Researcher: The target is a bacterial trans-hexaprenyltranstransferase, possibly just one domain of it: MEKMRMFGEKIGIAFQIKDDMFDFGTDDVGKPLGIDIKEKKVTLPLIYVLNHAESSEKKRMMSMVKNHNDDPKKIAEIISFVKSNGGLQYAQTQMEKYQQAAFDILNTFPPSEARTGLEQLVRYTTERNK

The starting design is a 65-residue minibinder: RSKLELVRERFEEVAREYGDSEGFEALLNVLMYLVDKDPSLEDFVIRVFERMINDPDFLEALKSQ

Computed backbone of the complex, before any changes:
Amino acid sequence: MEKMRMFGEKIGIAFQIKDDMFDFGTDDVGKPLGIDIKEKKVTLPLIYVLNHAESSEKKRMMSMVKNHNDDPKKIAEIISFVKSNGGLQYAQTQMEKYQQAAFDILNTFPPSEARTGLEQLVRYTTERNK
Amino acid sequence: RSKLELVRERFEEVAREYGDSEGFEALLNVLMYLVDKDPSLEDFVIRVFERMINDPDFLEALKSQ
């Protein structure tokens, strides 16, 4: 039972990271972008680039998230900032780390059709386009 | 009643029988979220639920930890 709780946590985190990445337009055209930004949600790709930005740029971007979160031009600028500074690449690496942790837990179980199904679920969390 | 709803209810019954853990709840949440995001995955999600609830050796392995 403890292993399954840990598995659920790892896959849930990987799933959330993938979801956060969609806000910045990974491979999908035609979905609205910046919904999290519009709601003032600071997610992993944005957190990463803010933590690695120069002070003045960090302050400017944080002000835009807080005070201009409903301005489409500012949302686009925040998205461009994240994409240009490696935010999506970092998020991808972190998602894959949690995905591997989930696989490692499954590998401690005897082979079964149930384990195979859960392995397919884990692969889908990172391969999905929605 | 949809097949997904029947399988979800069956999974909840199994989770209660096996000690209704946070792990089963987390799995349920992930699987239902997948179908919400991509309805074409309904059959895949149903199969994942069915494989788990119909595999007593797997369910027993869950309890051993």
């Amino acid at each position: 039972m403890e292993k399954m709780r840990m598995f659920g946590e790892k896959i849930g985190i990987a799933f959330q990271i993938k979801d956060d990445m969609f806000d910045f337009g990974t491979d999908d055209v035609g979905k609205p972008l910046g919904i999290d930004i519009k709601e003032k949600k600071v997610t992993l790709p944005l957190i990463y680039v803010l933590n690695h930005a120069e002070s003045s740029e960090k302050k400017r971007m944080m002000s835009m998230v807080k005070n201009h979160n409903d301005d489409p031009k500012k949302i686009a600028e925040i998205i461009s900032f994240v994409k240009s500074n490696g935010g999506l690449q970092y998020a991808q690496t972190q998602m894959e780390k949690y995905q591997q942790a989930a696989f490692d837990i499954l590998n401690t179980f005897p082979p079964s059709e149930a384990r195979t199904g859960l392995e397919q679920l884990v692969r889908y969390t990172t391969e999905r386009n929605k | 009643r949809s097949k997904l709803e029947l399988v979800r209810e069956r999974f909840e019954e199994v989770a209660r029988e096996y000690g209704d853990s946070e792990g089963f709840e987390a799995l349920l949440n992930v699987l239902m979220y997948l179908v919400d995001k991509d309805p074409s995955l309904e059959d895949f999600v149903i199969r994942v639920f069915e494989r788990m609830i119909n595999d007593p050796d797997f369910l027993e392995a869950l309890k051993s930890q």

How does it sit?

Modeller: The binder's second helix lays Leu27, Val30, Leu31 and Leu34 across a hydrophobic target surface that includes Met4, Phe7, Phe15, Leu118 and Leu121. Its third helix follows the target helix from Glu113 to Tyr124, and its fourth covers target Phe109. All structures and outcomes here are computed, with each swap's effect inferred from a predicted interface rather than measured.

Researcher: What does D55P do in the first round?

Modeller: Binder Asp55 sits in a loop, against target Ala114. With proline there, predicted binding is reduced, and the binder cannot be placed reliably. Proline may restrict the loop or remove a useful polar side chain. The starting design remains the incumbent, the best so far.

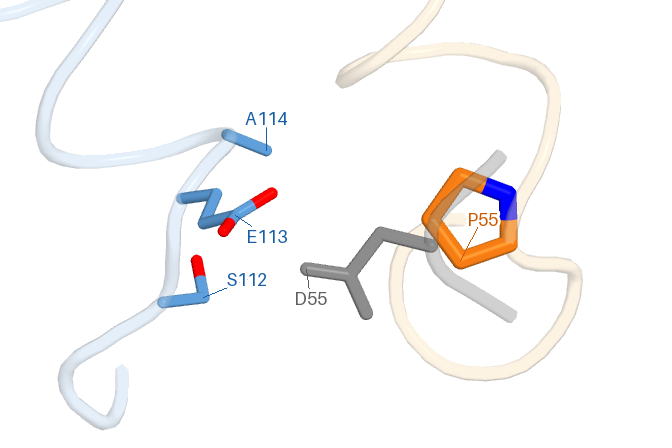
D55P near target Ser112, Glu113 and Ala114, with the old side chain gray, the new one orange and target residues blue. Each close-up shows one of several predicted models, with close polar atoms joined by dashes; the description keeps to bonds found in a majority of the models.

Researcher: And L27M together with D55Y?

Modeller: Binder Leu27 nestles among target Met4, Phe7 and Leu118, while Asp55 meets target Ala114. The pair reduces predicted binding and is dropped. The pose is again uncertain. Losing the aspartate could explain both rounds, but the methionine may contribute too.

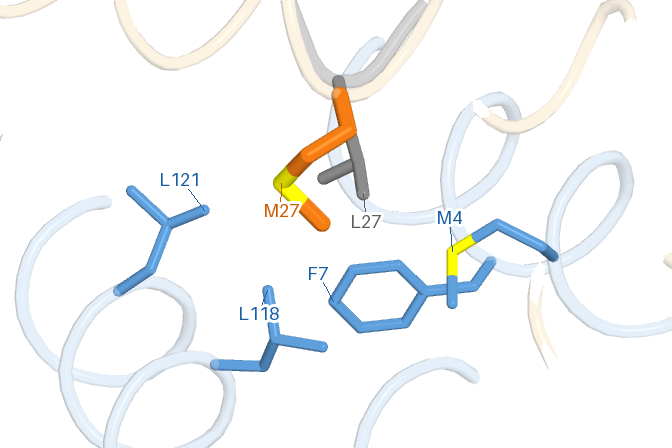
L27M, overlaid on the earlier design's pose, with target Met4, Phe7, Leu118 and Leu121.

Researcher: What about L34I with K37R?

Modeller: Both are in the binder's second helix, where Leu34 contacts target Phe15 and Tyr124, and Lys37 only grazes target Asp19 and Lys130. Predicted binding is improved, giving a new incumbent. Ile34 lies against target Phe15 and Leu121, while Arg37 rests on that phenylalanine and forms a salt bridge with target Asp19. Arginine's reach plausibly helps, though neither swap is tested alone.

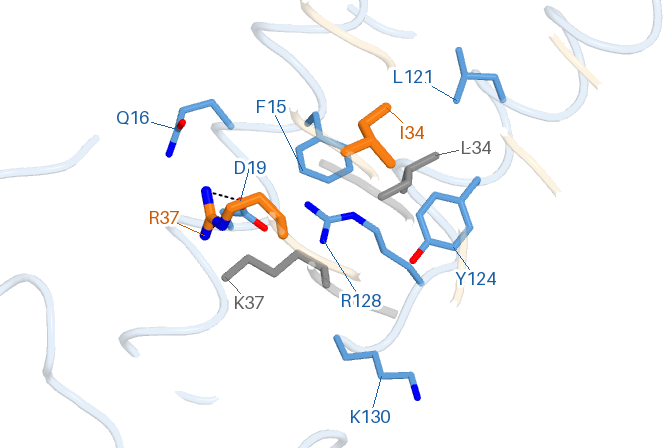
L34I and K37R among target residues including Phe15, Asp19, Leu121 and Tyr124.

Researcher: How does G23I fare?

Modeller: Binder Gly23, early in the second helix, brushes target Met1, Met4 and Arg5. Isoleucine reduces predicted binding, so glycine stays. No dependable pose emerges, perhaps because a branched side chain cannot fit where the chains approach so closely.

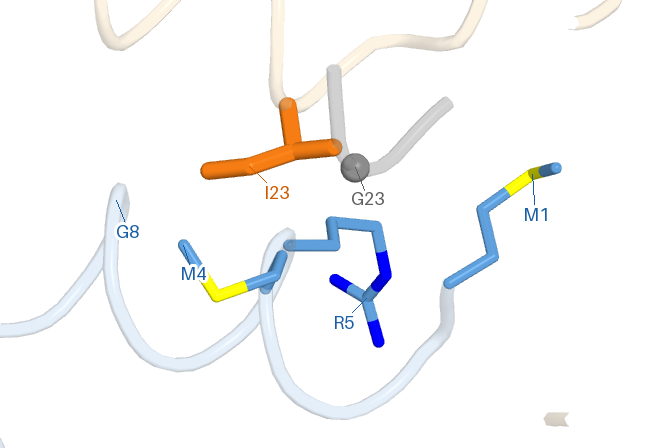
G23I beside target Met1, Met4, Arg5 and Gly8.

Researcher: What comes of A26S and L41S together?

Modeller: In the incumbent, Ala26 of the second helix touches target Arg5, and Leu41 of the third touches target Tyr124. This round improves predicted binding, and both serines are kept. Each retains its predecessor's partner, and binder Phe44 now reaches target Tyr124 too. Small polar residues may suit these spots, but the credit cannot be divided.

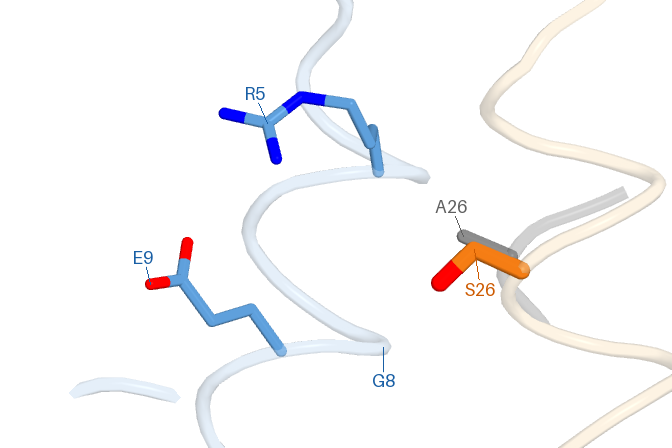
A26S with target Arg5, Gly8 and Glu9.

Researcher: And F44I?

Modeller: Phe44, on the binder's third helix, lies against target Gln120, Leu121 and Tyr124. Predicted binding is improved, and the swap joins the incumbent. Isoleucine keeps the same partners. Elsewhere some contacts disappear, while binder Asp38 gains target Phe15 and binder Ala61 gains target Pro110. A smaller hydrophobic side chain may let the helices settle more snugly.

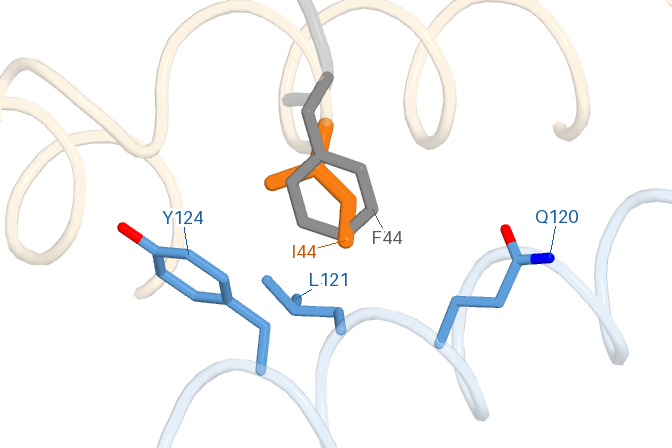
F44I against target Gln120, Leu121 and Tyr124.

Researcher: What happens with E22R?

Modeller: Binder Glu22, at the start of the second helix, forms a salt bridge with target Arg5. Reversing the charge reduces predicted binding, and the incumbent stands. The new arginine finds no stable partner, and repulsion from target Arg5 is a plausible cause.

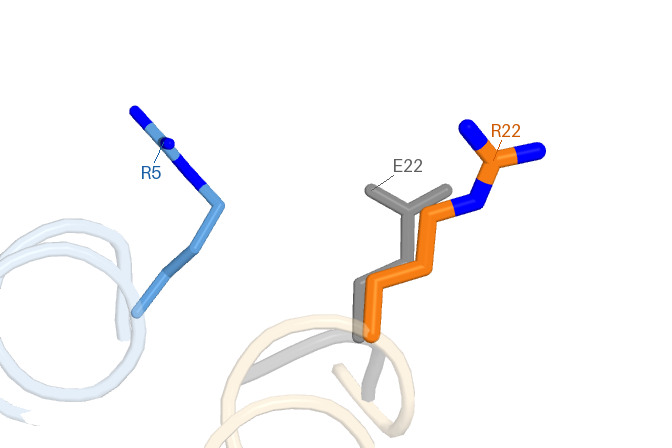
E22R near target Arg5.

Researcher: What about D38H?

Modeller: Asp38, in a binder loop, touches target Phe15, hydrogen-bonds to target Tyr124 and pairs with the charge of target Arg128. Predicted binding is greatly reduced, so aspartate stays. Histidine loses the tyrosine contact and the salt bridge, instead hydrogen-bonding to the target's Asp19, Arg128 and Lys130 backbone. Its bulky ring may force a less favorable arrangement despite those bonds.

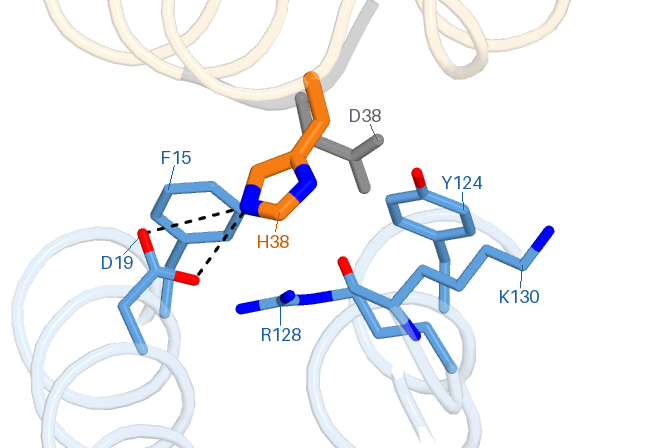
D38H with target Phe15, Asp19, Tyr124, Arg128 and Lys130.

Researcher: And D38Q combined with R51Q?

Modeller: Binder Asp38 has those same partners, while Arg51, in the third helix, touches target Glu113 and Ala114 and hydrogen-bonds to target Gln120. Predicted binding is essentially unchanged, and neither swap is kept. Gln38 contacts target Phe15 and Arg128, and Gln51 hardly reaches the target. New packing by binder Leu31 and Ile34 may compensate. This suggests that histidine's penalty involves more than losing the aspartate's bonds.

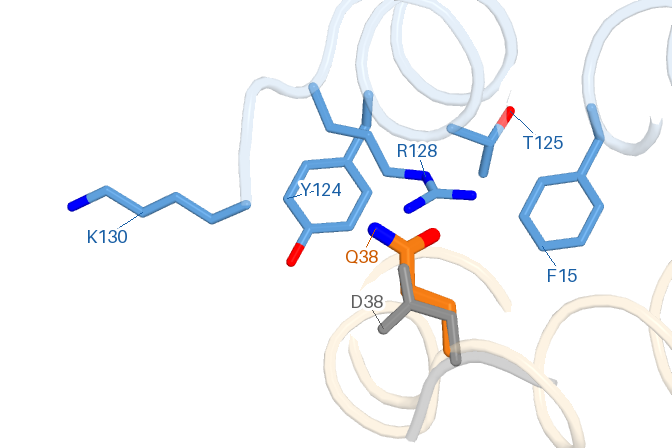
D38Q among target residues including Phe15, Tyr124 and Arg128.

Researcher: How does V30Q turn out?

Modeller: Val30, midway along the binder's second helix, sits against target Gly8 and Ile11. The swap reduces predicted binding and is discarded. Glutamine keeps only the glycine contact, and its polar amide probably suits this nonpolar patch less well than compact valine.

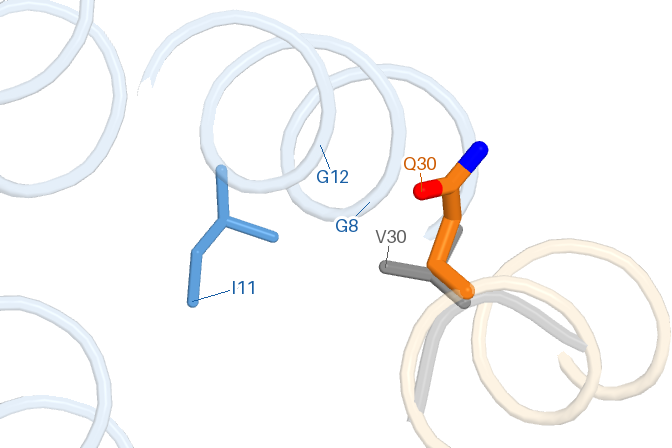
V30Q facing target Gly8, Ile11 and Gly12.

Researcher: What does E22P do?

Modeller: It replaces the binder glutamate that pairs with target Arg5. Predicted binding is improved, and proline enters the incumbent. It has no persistent target contact here, but binder Ser26 gains target Met4 and binder Arg51 gains target Gly117. Proline often suits the start of a helix and may steady this one. The salt bridge appears dispensable, which fits the idea that arginine's problem is its charge.

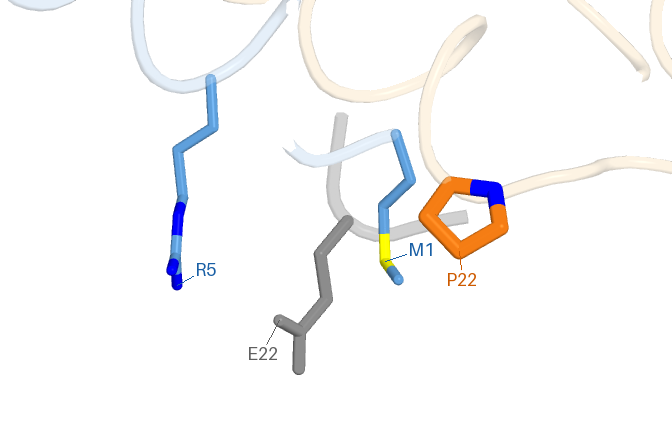
E22P near target Met1 and Arg5.

Researcher: And F58I?

Modeller: Phe58, in the binder's fourth helix, contacts target Phe109, Ala114 and Leu118. Predicted binding is sharply reduced, so phenylalanine stays. Isoleucine falls short of target Leu118, and binder Asp55 loses a hydrogen bond to the backbone of target Ala114. The ring probably fills this pocket and helps position the neighboring loop.

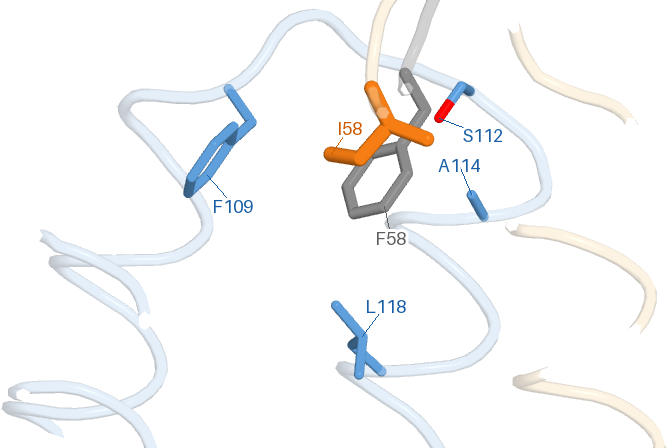
F58I with target Phe109, Ser112, Ala114 and Leu118.

Researcher: What follows from V45L?

Modeller: Val45, on the binder's third helix, only skims target Leu121. There is a large reduction in predicted binding, and the incumbent holds. Leucine does press against target Leu121, but binder Ile34 loses that contact, and binder Ser26 and Leu27 lose target Met4. The extra bulk may push the second helix out of position.

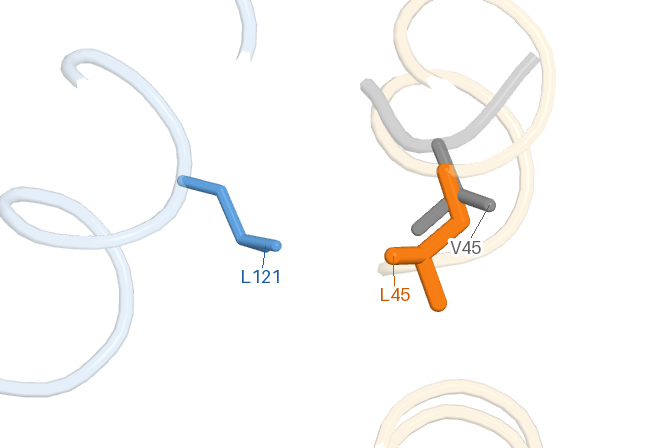
V45L beside target Leu121.

Researcher: How about L62Y?

Modeller: Leu62, in the binder's fourth helix, rests on target Met4. Tyrosine reduces predicted binding and is not kept. It retains that contact, adds target Phe109 and hydrogen-bonds to target Glu2, yet the second helix loses the same contacts as with V45L. The local gain seems to cost packing elsewhere.

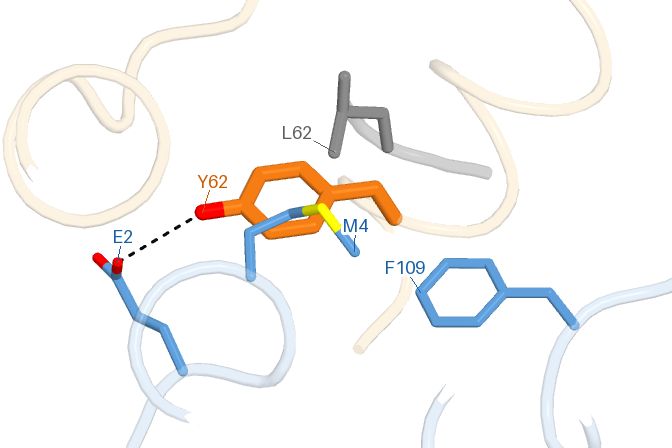
L62Y with target Glu2, Met4 and Phe109.

Researcher: And I46T?

Modeller: Ile46, in the binder's third helix, has no consistent contact with the target. Predicted binding is improved, and this becomes the incumbent. Threonine stays off the interface too, although binder Met52 now touches target Ala114. The contacts offer no clear explanation.

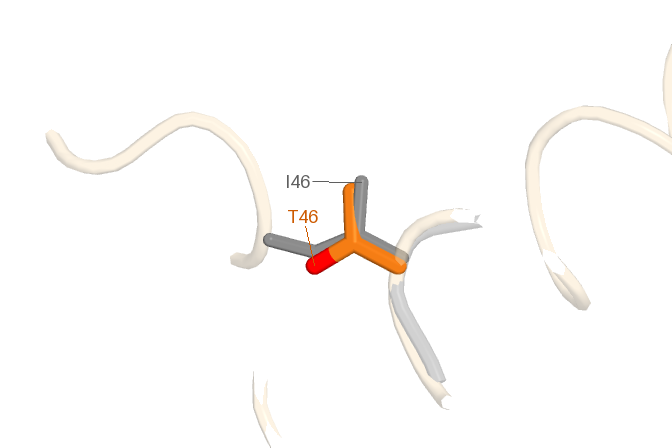
I46T, with no target residue close enough to be drawn.

Researcher: What happens with S26E?

Modeller: Binder Ser26 touches target Met4 and Arg5 and now hydrogen-bonds to target Glu2. With glutamate, predicted binding is reduced, so serine stays. The packing survives, but the hydrogen bond goes and no salt bridge replaces it. The new negative charge may be repelled by target Glu2.

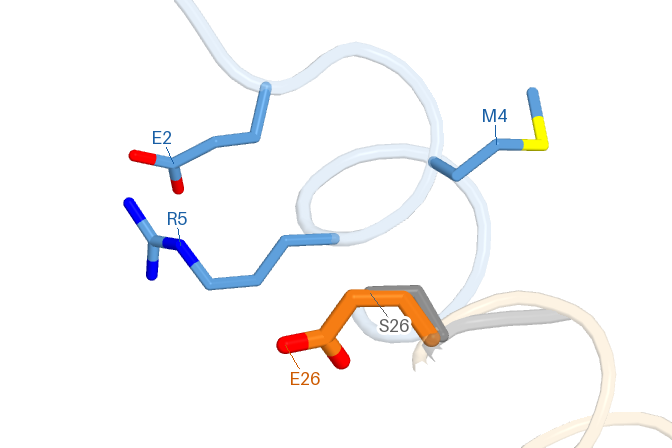
S26E near target Glu2, Met4 and Arg5.

Researcher: Which design is best overall?

Modeller: The one carrying E22P, A26S, L34I, K37R, L41S, F44I and I46T: RSKLELVRERFEEVAREYGDSPGFESLLNVLMYIVDRDPSSEDIVTRVFERMINDPDFLEALKSQ

Its predicted binding is greatly improved over the start, and its interface is modelled with confidence.

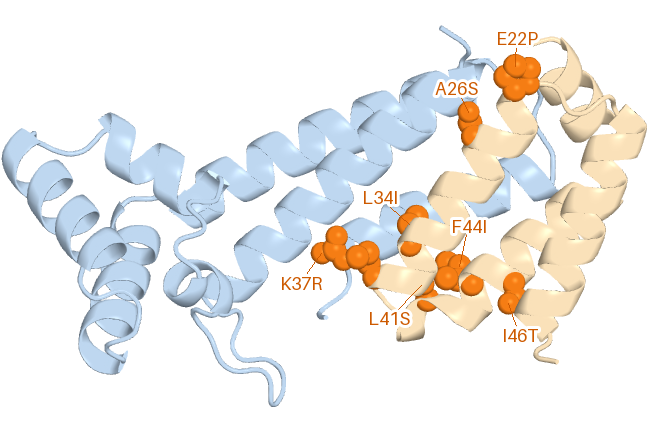
The whole final complex, with the target pale blue, the binder pale orange and side chains that differ from the start as orange spheres.

Researcher: So what does this target want from a binder?

Modeller: The predictions favor a hydrophobic core of carefully sized side chains. Binder Leu27, Val30 and Ile34 cover target Met4, Phe7, Gly8, Phe15 and Leu121, while binder Ile44 and Val48 follow the target helix from Gly117 to Tyr124. Isoleucine is preferred to phenylalanine at binder position 44, but the reverse holds strongly at 58, against target Phe109 and Leu118.

Around that core, the favored design pairs binder Arg37 with target Asp19, binder Asp38 with target Tyr124, binder Ser26 with target Glu2, and binder Asp55 with target Ser112 and Ala114, although Arg37 and Ser26 each arrive with another swap. Proline at binder position 22 and threonine at 46 help with little or no direct contact.

On the binder, the predictions argue against extra bulk at 23, 45 and 62, glutamine at 30, histidine at 38, proline at 55, positive charge at 22 and negative charge at 26. They favor keeping the whole interface seated over adding a contact at any one position.